# Redesigning a minibinder against an ester cyclase, one edit at a time

The target is a bacterial ester cyclase, possibly one domain of a longer protein.

Target sequence: MAKGTTTESVIDIGKAPVIDYNNKDWDAARASMAPGYVYDEVATSRQGRGADEAVALWRGWAAAFPDSKGEIHNVFHSGDTVVVELTWRGTHTGPLQTPRGTLSPTGKRIELRACQINTVTNGKVQSTRHYFDMTSLLQQLGVTG

Starting binder, 63 residues: SKERLERLYREHMELMRESMAVARAGGGLTPEQRKEFDERFNKAEREIEEARARYERELAAAQ

Folding the sequences together gives this model.
Amino acid sequence: MAKGTTTESVIDIGKAPVIDYNNKDWDAARASMAPGYVYDEVATSRQGRGADEAVALWRGWAAAFPDSKGEIHNVFHSGDTVVVELTWRGTHTGPLQTPRGTLSPTGKRIELRACQINTVTNGKVQSTRHYFDMTSLLQQLGVTG
Amino acid sequence: SKERLERLYREHMELMRESMAVARAGGGLTPEQRKEFDERFNKAEREIEEARARYERELAAAQ
Repeated sequence: MAKGTTTESVIDIGKAPVIDYNNKDWDAARASMAPGYVYDEVATSRQGRGADEAVALWRGWAAAFPDSKGEIHNVFHSGDTVVVELTWRGTHTGPLQTPRGTLSPTGKRIELRACQINTVTNGKVQSTRHYFDMTSLLQQLGVTG
Repeated sequence: SKERLERLYREHMELMRESMAVARAGGGLTPEQRKEFDERFNKAEREIEEARARYERELAAAQ
């Protein structure tokens, strides 16, 4: 049975995608997602429809940056919409899919500012829109053009 | 050993594509499929970690 949602509960739920990714806890990630969850990775024009597709995409990032973690700086909400400002940090030691193709490991470290907009419904995350600067990421990895 | 690491990376990318394709075809993974894919991912990722560590040690020893 879904519980009523409070400000503190909505914020905690809205942070779950980042927290669960940091822990590489894919079961927890799936459990926090609503049945119709959509992960919209705006920066790469990729989407995961449903928890299993979303987690597969997240495992791809974790494979490219096994030590990656997001440091949350600010969390805001308006009703059921939660905005999370963070910095992703990690070392590029695995293959990375980019719009220009698969990038072989560069060994370089990244620090990438990002923003997630998470919508909360019935105690679960219904959708995530994930924004970051793909050009900045590629520049930090030494990719030109 | 670099060639082995690159092969393991390609296998991981293929596993990711397979997992997504199966999930899309079925509107999600069944619990049994999810367990099987998770086990395959965990094994592949562990093998990559071990292979990367060995390769890095080989490079360091050659310095």

The structures and the effect of every edit were computed, with each effect inferred from how a structure prediction model judged the interface, and nothing was measured.

## Trial 1: A23Y/F41Y

Each trial edited the working design, meaning the best binder so far, and was ranked against it. The first changed two binder residues. Ala23, late in helix 1, came only lightly near the target's Asp52 and Glu53. Phe41, in helix 2, lay against the target's Arg59. The double edit ranked far lower, so the working design stayed as it was. The model found no placement it trusted for the variant, so there are no new contacts to explain the drop. One possibility is that a bulky tyrosine did not fit where a small alanine had been.

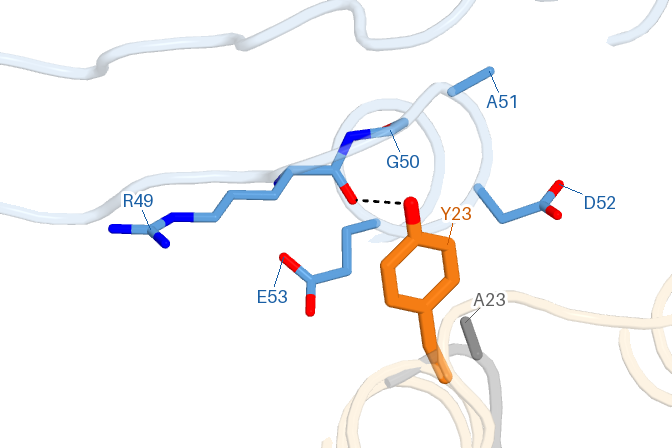
Close-up of A23Y, with the old side chain gray, the new one orange and the target's residues, including Asp52 and Glu53, blue. Dashes in these pictures mark polar contacts in a single prediction; the text goes by what most predictions agree on, which may be fewer bonds.

## Trial 2: S19V/R34H

Ser19, in helix 1, made slight contact with the target's Ala56. Arg34, in helix 2, formed a salt bridge with the target's Asp52 and also lay against Arg30, despite their matching charges. With both edits, predicted affinity fell sharply, and neither was kept. Again the variant had no reliable placement. Histidine carries a full positive charge less readily than arginine, so a weaker hold on Asp52 may have contributed, though S19V cannot be ruled out.

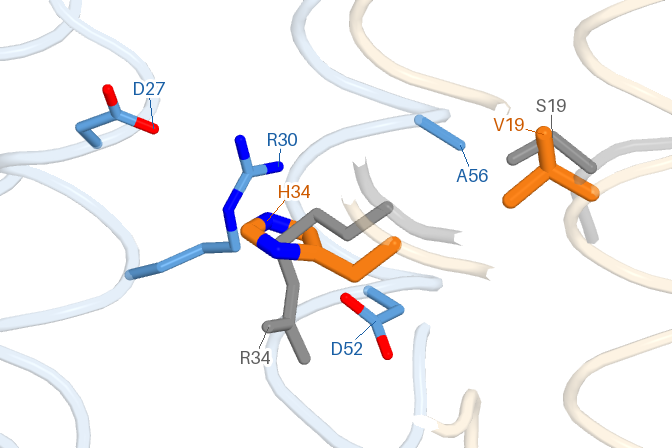
Close-up of S19V and R34H near the target's Asp27, Arg30, Asp52 and Ala56.

## Trial 3: H12F

His12, in the first half of helix 1, rested against Ala63 on a target helix. Replacing it with phenylalanine gave a better predicted binder, and H12F joined the working design. Phe12 still touched Ala63 and now reached Gly60 as well, while the binder's Met16 gained contact with Leu57. The likely reason is that a larger, nonpolar ring suits this small, uncharged patch better than histidine does.

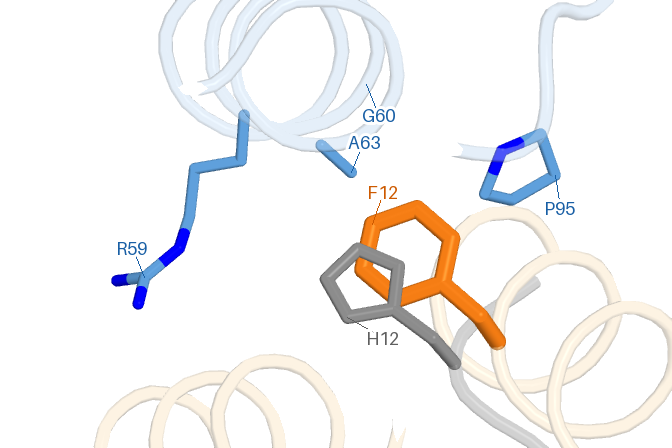
Close-up of H12F near the target's Arg59, Gly60, Ala63 and Pro95.

## Trial 4: M16V/N42Q

Met16, one helical turn after Phe12, touched the target's Leu57 and Gly60. Asn42, in helix 2, hydrogen-bonded to Arg59. The pair of edits ranked far lower and was dropped. No trustworthy placement came out of the model, so the contacts cannot say which edit did the harm. Valine is shorter than methionine and may have reached the target less well.

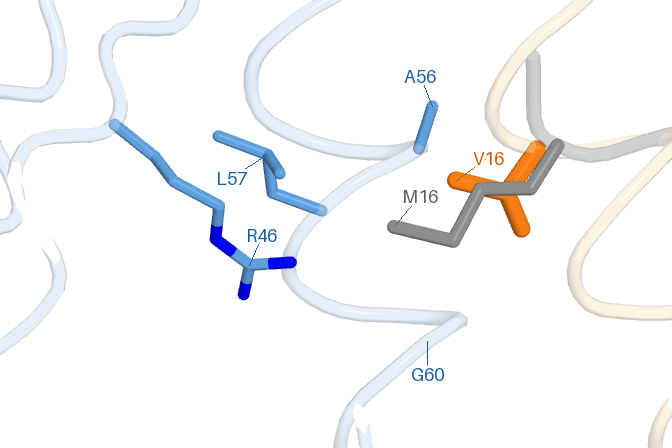
Close-up of M16V near the target's Arg46, Ala56, Leu57 and Gly60.

## Trial 5: M20H

Met20, another turn along helix 1, lay against the target's Glu53, Ala56 and Leu57. Changing it alone to histidine made a much poorer predicted binder, and the working design kept its methionine. The model could not place the variant with confidence. Since this was a single edit, the loss belongs to position 20, where a polar ring probably suits Ala56 and Leu57 less well than a flexible, nonpolar chain.

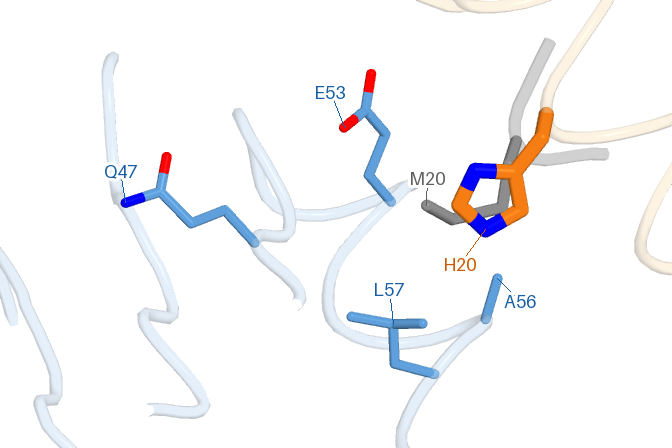
Close-up of M20H near the target's Gln47, Glu53, Ala56 and Leu57.

## Trial 6: F12H/M13A

This trial returned position 12 to histidine and trimmed its neighbor. Phe12 touched Gly60 and Ala63, while Met13 lay against the target's Pro95, Leu96, Gln97 and Thr102. The combination ranked higher, and both edits entered the working design. His12 kept only Ala63, and Ala13 merely grazed Gln97 and Thr102. Met16 gained Gln97 but lost Leu57. Fewer contacts do not explain a gain. Because H12F had helped on its own, M13A may be the useful half, but this trial did not separate them.

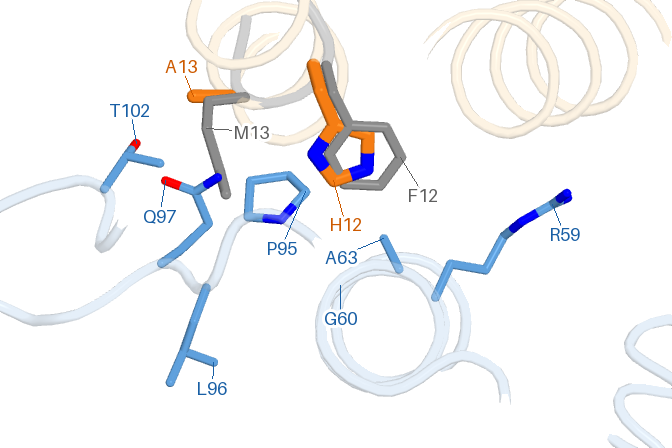
Close-up of F12H and M13A near the target's Gly60, Ala63, Pro95, Gln97 and Thr102.

## Trial 7: R24Q/R34M

Arg24, near the end of helix 1, made a salt bridge with the target's Glu53, with the like-charged Arg49 nearby. Arg34 still bridged to Asp52 and lay against Arg30. Predicted affinity fell a long way, and the working design was unchanged. Gln24 only brushed Glu53, and Met34 touched Arg30 but no longer Asp52. Losing two opposite-charge pairings is the likely cause, with the share of each unknown.

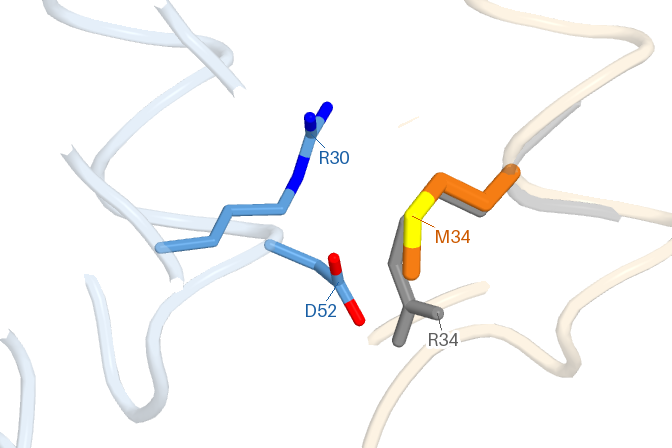
Close-up of R34M near the target's Arg30 and Asp52.

## Trial 8: R34D

Here Arg34, with its salt bridge to Asp52 and its contact with Arg30, was changed alone, to aspartate. The variant ranked far lower and was set aside. Asp34 did form a salt bridge with Arg30, but it also placed a second negative charge close to Asp52. That repulsion, along with the lost pairing, probably outweighed the new bridge.

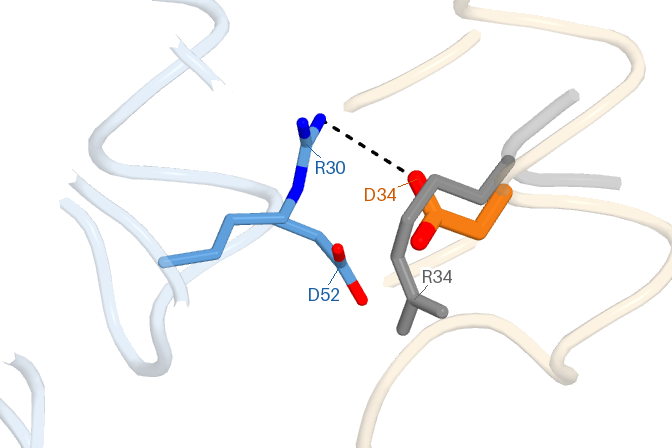
Close-up of R34D near the target's Arg30 and Asp52.

## Trial 9: M16Q/N42D

Met16 now touched the target's Gly60 and Gln97, and Asn42 hydrogen-bonded to Arg59. Together the edits made a poorer predicted binder, by a clear but not extreme margin, and neither was adopted. The side chain of Gln16 hydrogen-bonded to the backbone of Ala56 but gave up both of methionine's contacts. Asp42 formed a salt bridge with Arg59. The new bridge looks favorable, so the loss at position 16 is the likelier cause, though the pair was not separated.

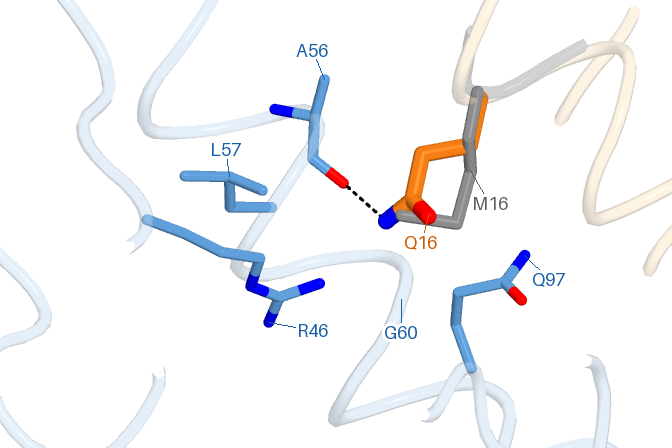
Close-up of M16Q near the target's Ala56, Leu57, Gly60 and Gln97.

## Trial 10: R34P/D38T

Both residues sit in helix 2. Arg34 bridged to Asp52, and Asp38 formed salt bridges with Arg30 and Arg59, with Asp27 a like charge nearby. This double edit ranked far lower, leaving the working design intact. The model had no confident placement for it. Proline tends to disrupt helices, which may be reason enough, and the edits also removed the charges behind all three bridges.

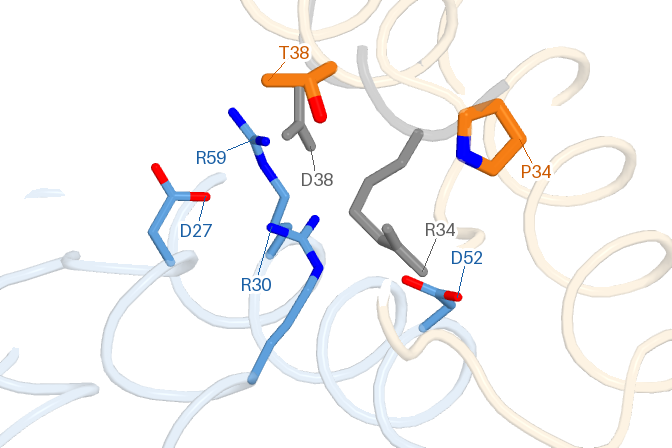
Close-up of R34P and D38T, laid onto the earlier design's pose, near the target's Asp27, Arg30, Asp52 and Arg59.

## Trial 11: M16E

Met16, in contact with Gly60 and Gln97, was changed alone to glutamate. The result was a far poorer predicted binder, and methionine stayed. Glu16 still touched Gly60 but not Gln97. Elsewhere, the binder's Met20 lost Ala56 and its Ile48 lost Pro95. A negative charge is probably a poor match for a patch with so many nonpolar neighbors.

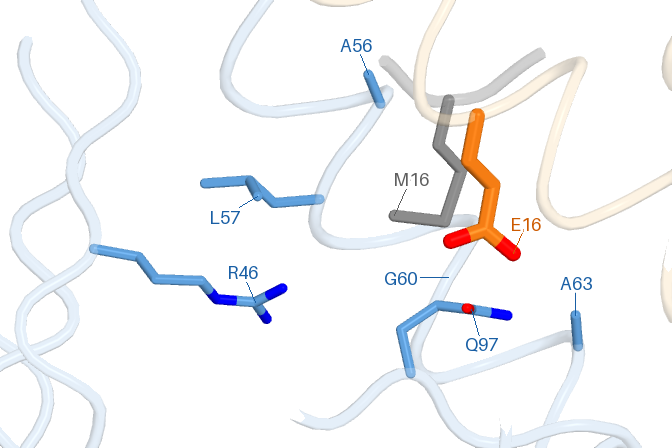
Close-up of M16E near the target's Ala56, Leu57, Gly60, Ala63 and Gln97.

## Trial 12: H12F/N42D

His12 touched only Ala63, and Asn42 hydrogen-bonded to Arg59. With both changed, the design ranked higher, and Phe12 and Asp42 were carried forward. Phe12 again reached both Gly60 and Ala63, while Asp42 formed a salt bridge with Arg59. The gain agrees with the earlier success of H12F alone, but this trial does not show how much N42D added.

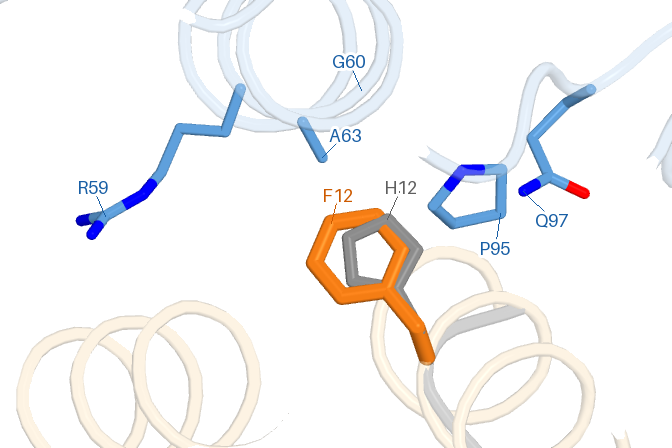
Close-up of H12F near the target's Arg59, Gly60, Ala63, Pro95 and Gln97.

## Trial 13: R24N/L29A

Arg24 made a salt bridge with Glu53, and its backbone hydrogen-bonded to the same residue. Leu29, in the loop between the helices, lay against Asp52 and hydrogen-bonded to it through its own backbone. The double edit brought a large drop in rank and was rejected. Asn24 and Ala29 each had only faint contact left with Glu53 and Asp52. Small new contacts from Ala23 and Arg34 did not make up for this. The lost charge pairing at position 24 probably mattered, but Leu29 may have too.

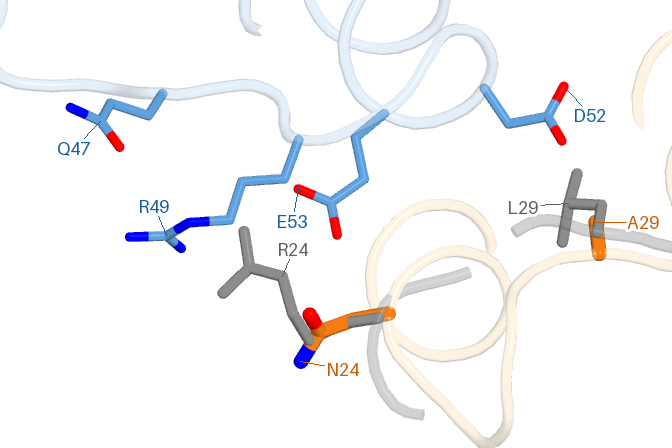
Close-up of R24N and L29A near the target's Gln47, Arg49, Asp52 and Glu53.

## Trial 14: L29M/R34L

Leu29 held Asp52 as before, and Arg34 bridged to Asp52 while lying against Arg30. Predicted affinity dropped steeply with both edits, and the working design stood. Met29 kept its predecessor's contact and its backbone hydrogen bond. Leu34 kept contact with Arg30 but, being uncharged, lost the salt bridge. That makes R34L the likelier culprit, though not a proven one.

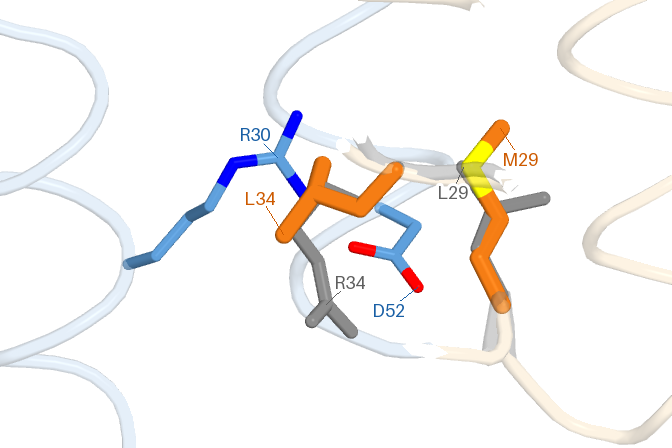
Close-up of L29M and R34L near the target's Arg30 and Asp52.

## Trial 15: M16Q/A61R

Met16 touched Gly60 and Gln97, while Ala61, near the end of helix 2, had no lasting contact with the target. This pair ranked about level with the working design, which was kept. Gln16 again exchanged methionine's contacts for a hydrogen bond to the backbone of Ala56, and Arg61 found no steady partner. The same glutamine had been part of a lower-ranked pair earlier, so its effect may depend on the rest of the binder.

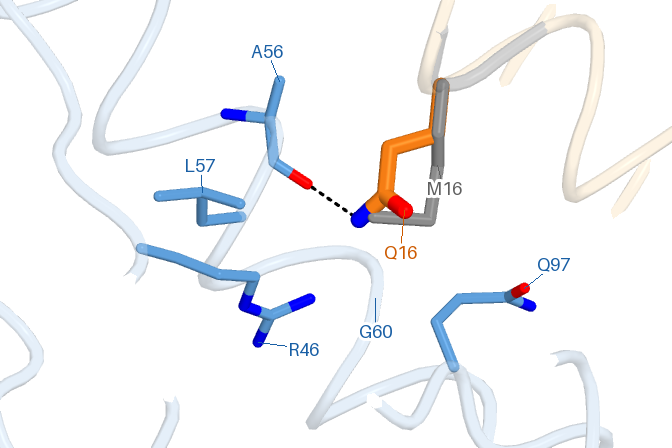
Close-up of M16Q near the target's Arg46, Ala56, Leu57, Gly60 and Gln97.

## Trial 16: M16Y/D42Q

Met16 touched Gly60 and Gln97, and Asp42 formed its salt bridge with Arg59. Changing both made a far poorer predicted binder, so neither edit was kept. Yet Tyr16 touched Ala56, Leu57, Gly60 and Gln97 and hydrogen-bonded to Arg46. Gln42 barely met Arg59, and Met20 lost Ala56. The contacts do not fully explain so large a fall, although the missing salt bridge may be part of it.

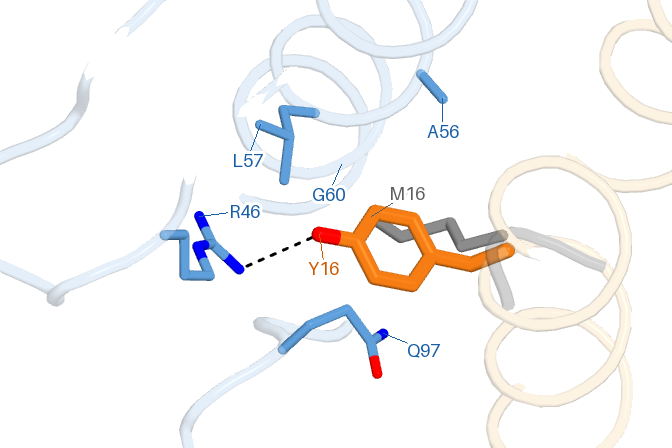
Close-up of M16Y near the target's Arg46, Ala56, Leu57, Gly60 and Gln97.

## Trial 17: D42N/A44L

Asp42 bridged to Arg59, while Ala44, also in helix 2, had no steady contact with the target. The variant's rank was nearly unchanged, and the working design stayed put. Asn42 hydrogen-bonded to Arg59 in place of the salt bridge, and Leu44 still touched nothing consistently. Either polar partner may satisfy Arg59, unless A44L hid a small loss.

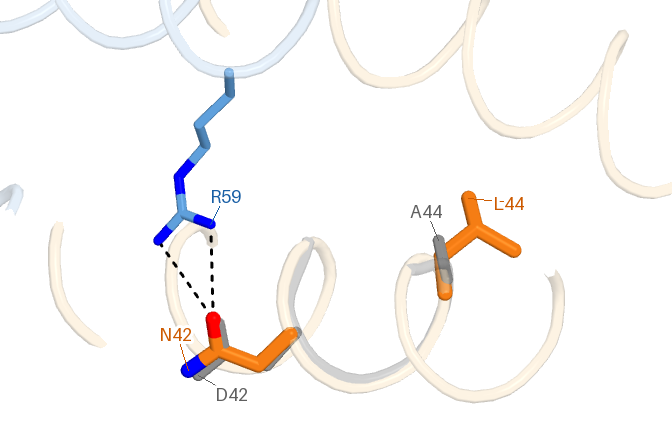
Close-up of D42N and A44L near the target's Arg59.

## Trial 18: M20R/R34D

Met20 lay against Ala56 and Leu57, and Arg34 held Asp52 and touched Arg30. The two edits together ranked far lower and were discarded. The side chain of Arg20 hydrogen-bonded to the backbone of Gln47 and touched Glu53, Ala56 and Leu57. Asp34 bridged to Arg30 but again sat close to Asp52, a like charge. Since R34D alone had brought a large drop, it could account for this one, leaving M20R unjudged.

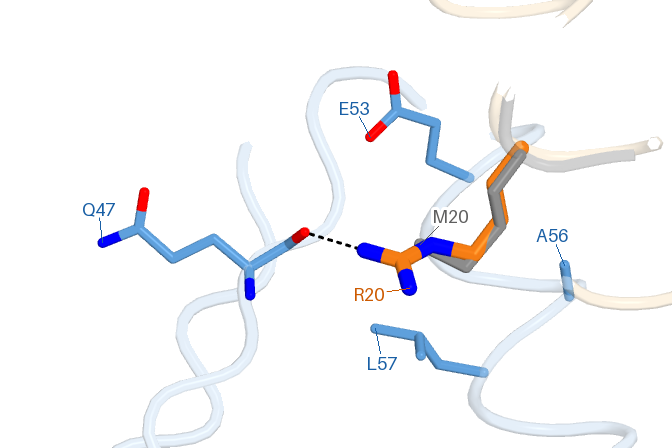
Close-up of M20R near the target's Gln47, Glu53, Ala56 and Leu57.

## Trial 19: M16Y/G28D

Met16 again touched Gly60 and Gln97, and Gly28, in the loop, came only slightly near Asp52. Predicted affinity fell sharply, and the working design kept both original residues. Tyr16 touched Leu57, Gly60 and Gln97 and hydrogen-bonded to Arg46, while Phe12 gained Pro95. Asp28, however, put a negative charge close to Asp52, and that repulsion may have contributed. Tyrosine at position 16 had now been part of two large drops, but never alone.

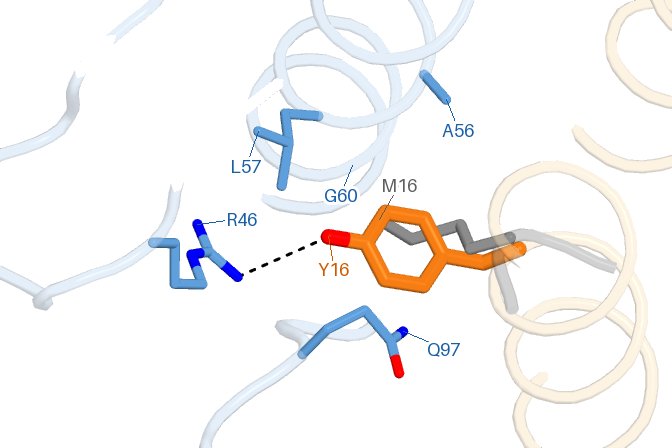
Close-up of M16Y near the target's Arg46, Ala56, Leu57, Gly60 and Gln97.

## The overall best

The best design was the one from trial 12, which differs from the start by H12F, M13A and N42D. It ranked far higher than the starting binder, and the model was confident in its interface.

Final binder: SKERLERLYREFAELMRESMAVARAGGGLTPEQRKEFDERFDKAEREIEEARARYERELAAAQ

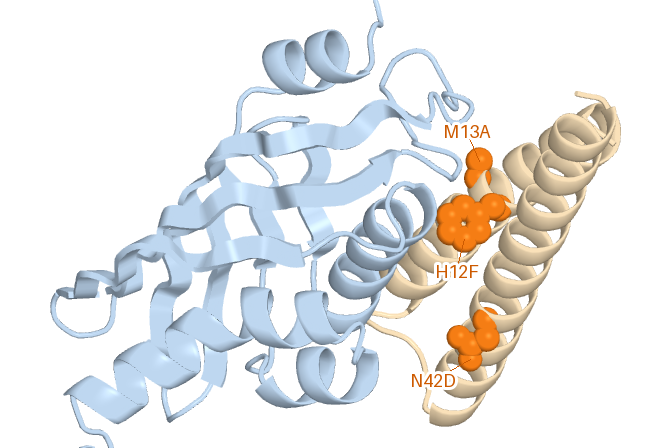
The whole final complex, with the target pale blue, the binder pale orange and the side chains that differ from the start shown as orange spheres.

## What this target wants from a binder

The predictions favor a nonpolar stripe along helix 1 of the binder, facing the target helix that carries Ala56, Leu57, Gly60 and Ala63. Position 12 favors phenylalanine, which ranked higher alone and again alongside N42D. Position 20 favors methionine, and histidine there was costly by itself. Position 16 also favors methionine: glutamate alone was costly, and valine and tyrosine appeared only in pairs that fell far. Glutamine was the mildest change, level in one pair and lower in another. At position 13, a small alanine was accepted in a pair that ranked higher, so a large side chain does not seem necessary.

Around this stripe, the predictions favor matched charges. Arg34, opposite Asp52, is the clearest case. Aspartate alone brought a large drop, and every pair that replaced this arginine fell just as hard. Arg24, opposite Glu53, also looks worth keeping, though it was changed only in pairs. So does Asp38, which faces Arg30 and Arg59 and was changed once, alongside a proline. At position 42, aspartate or asparagine can serve Arg59, while the longer glutamine appeared only in pairs that fell far.

Leu29 in the loop holds Asp52 partly through its backbone, and its own importance remains unsettled. Tyr9, Glu45, Ile48 and Arg52 also touch the target in the final model but were never varied, so their value is untested.

What the predictions advise against is added negative charge near Asp52, a charged residue in the nonpolar stripe, and proline within helix 2. They also warn against counting contacts alone: tyrosine at position 16 touched more of the target, yet both designs that carried it ranked far lower.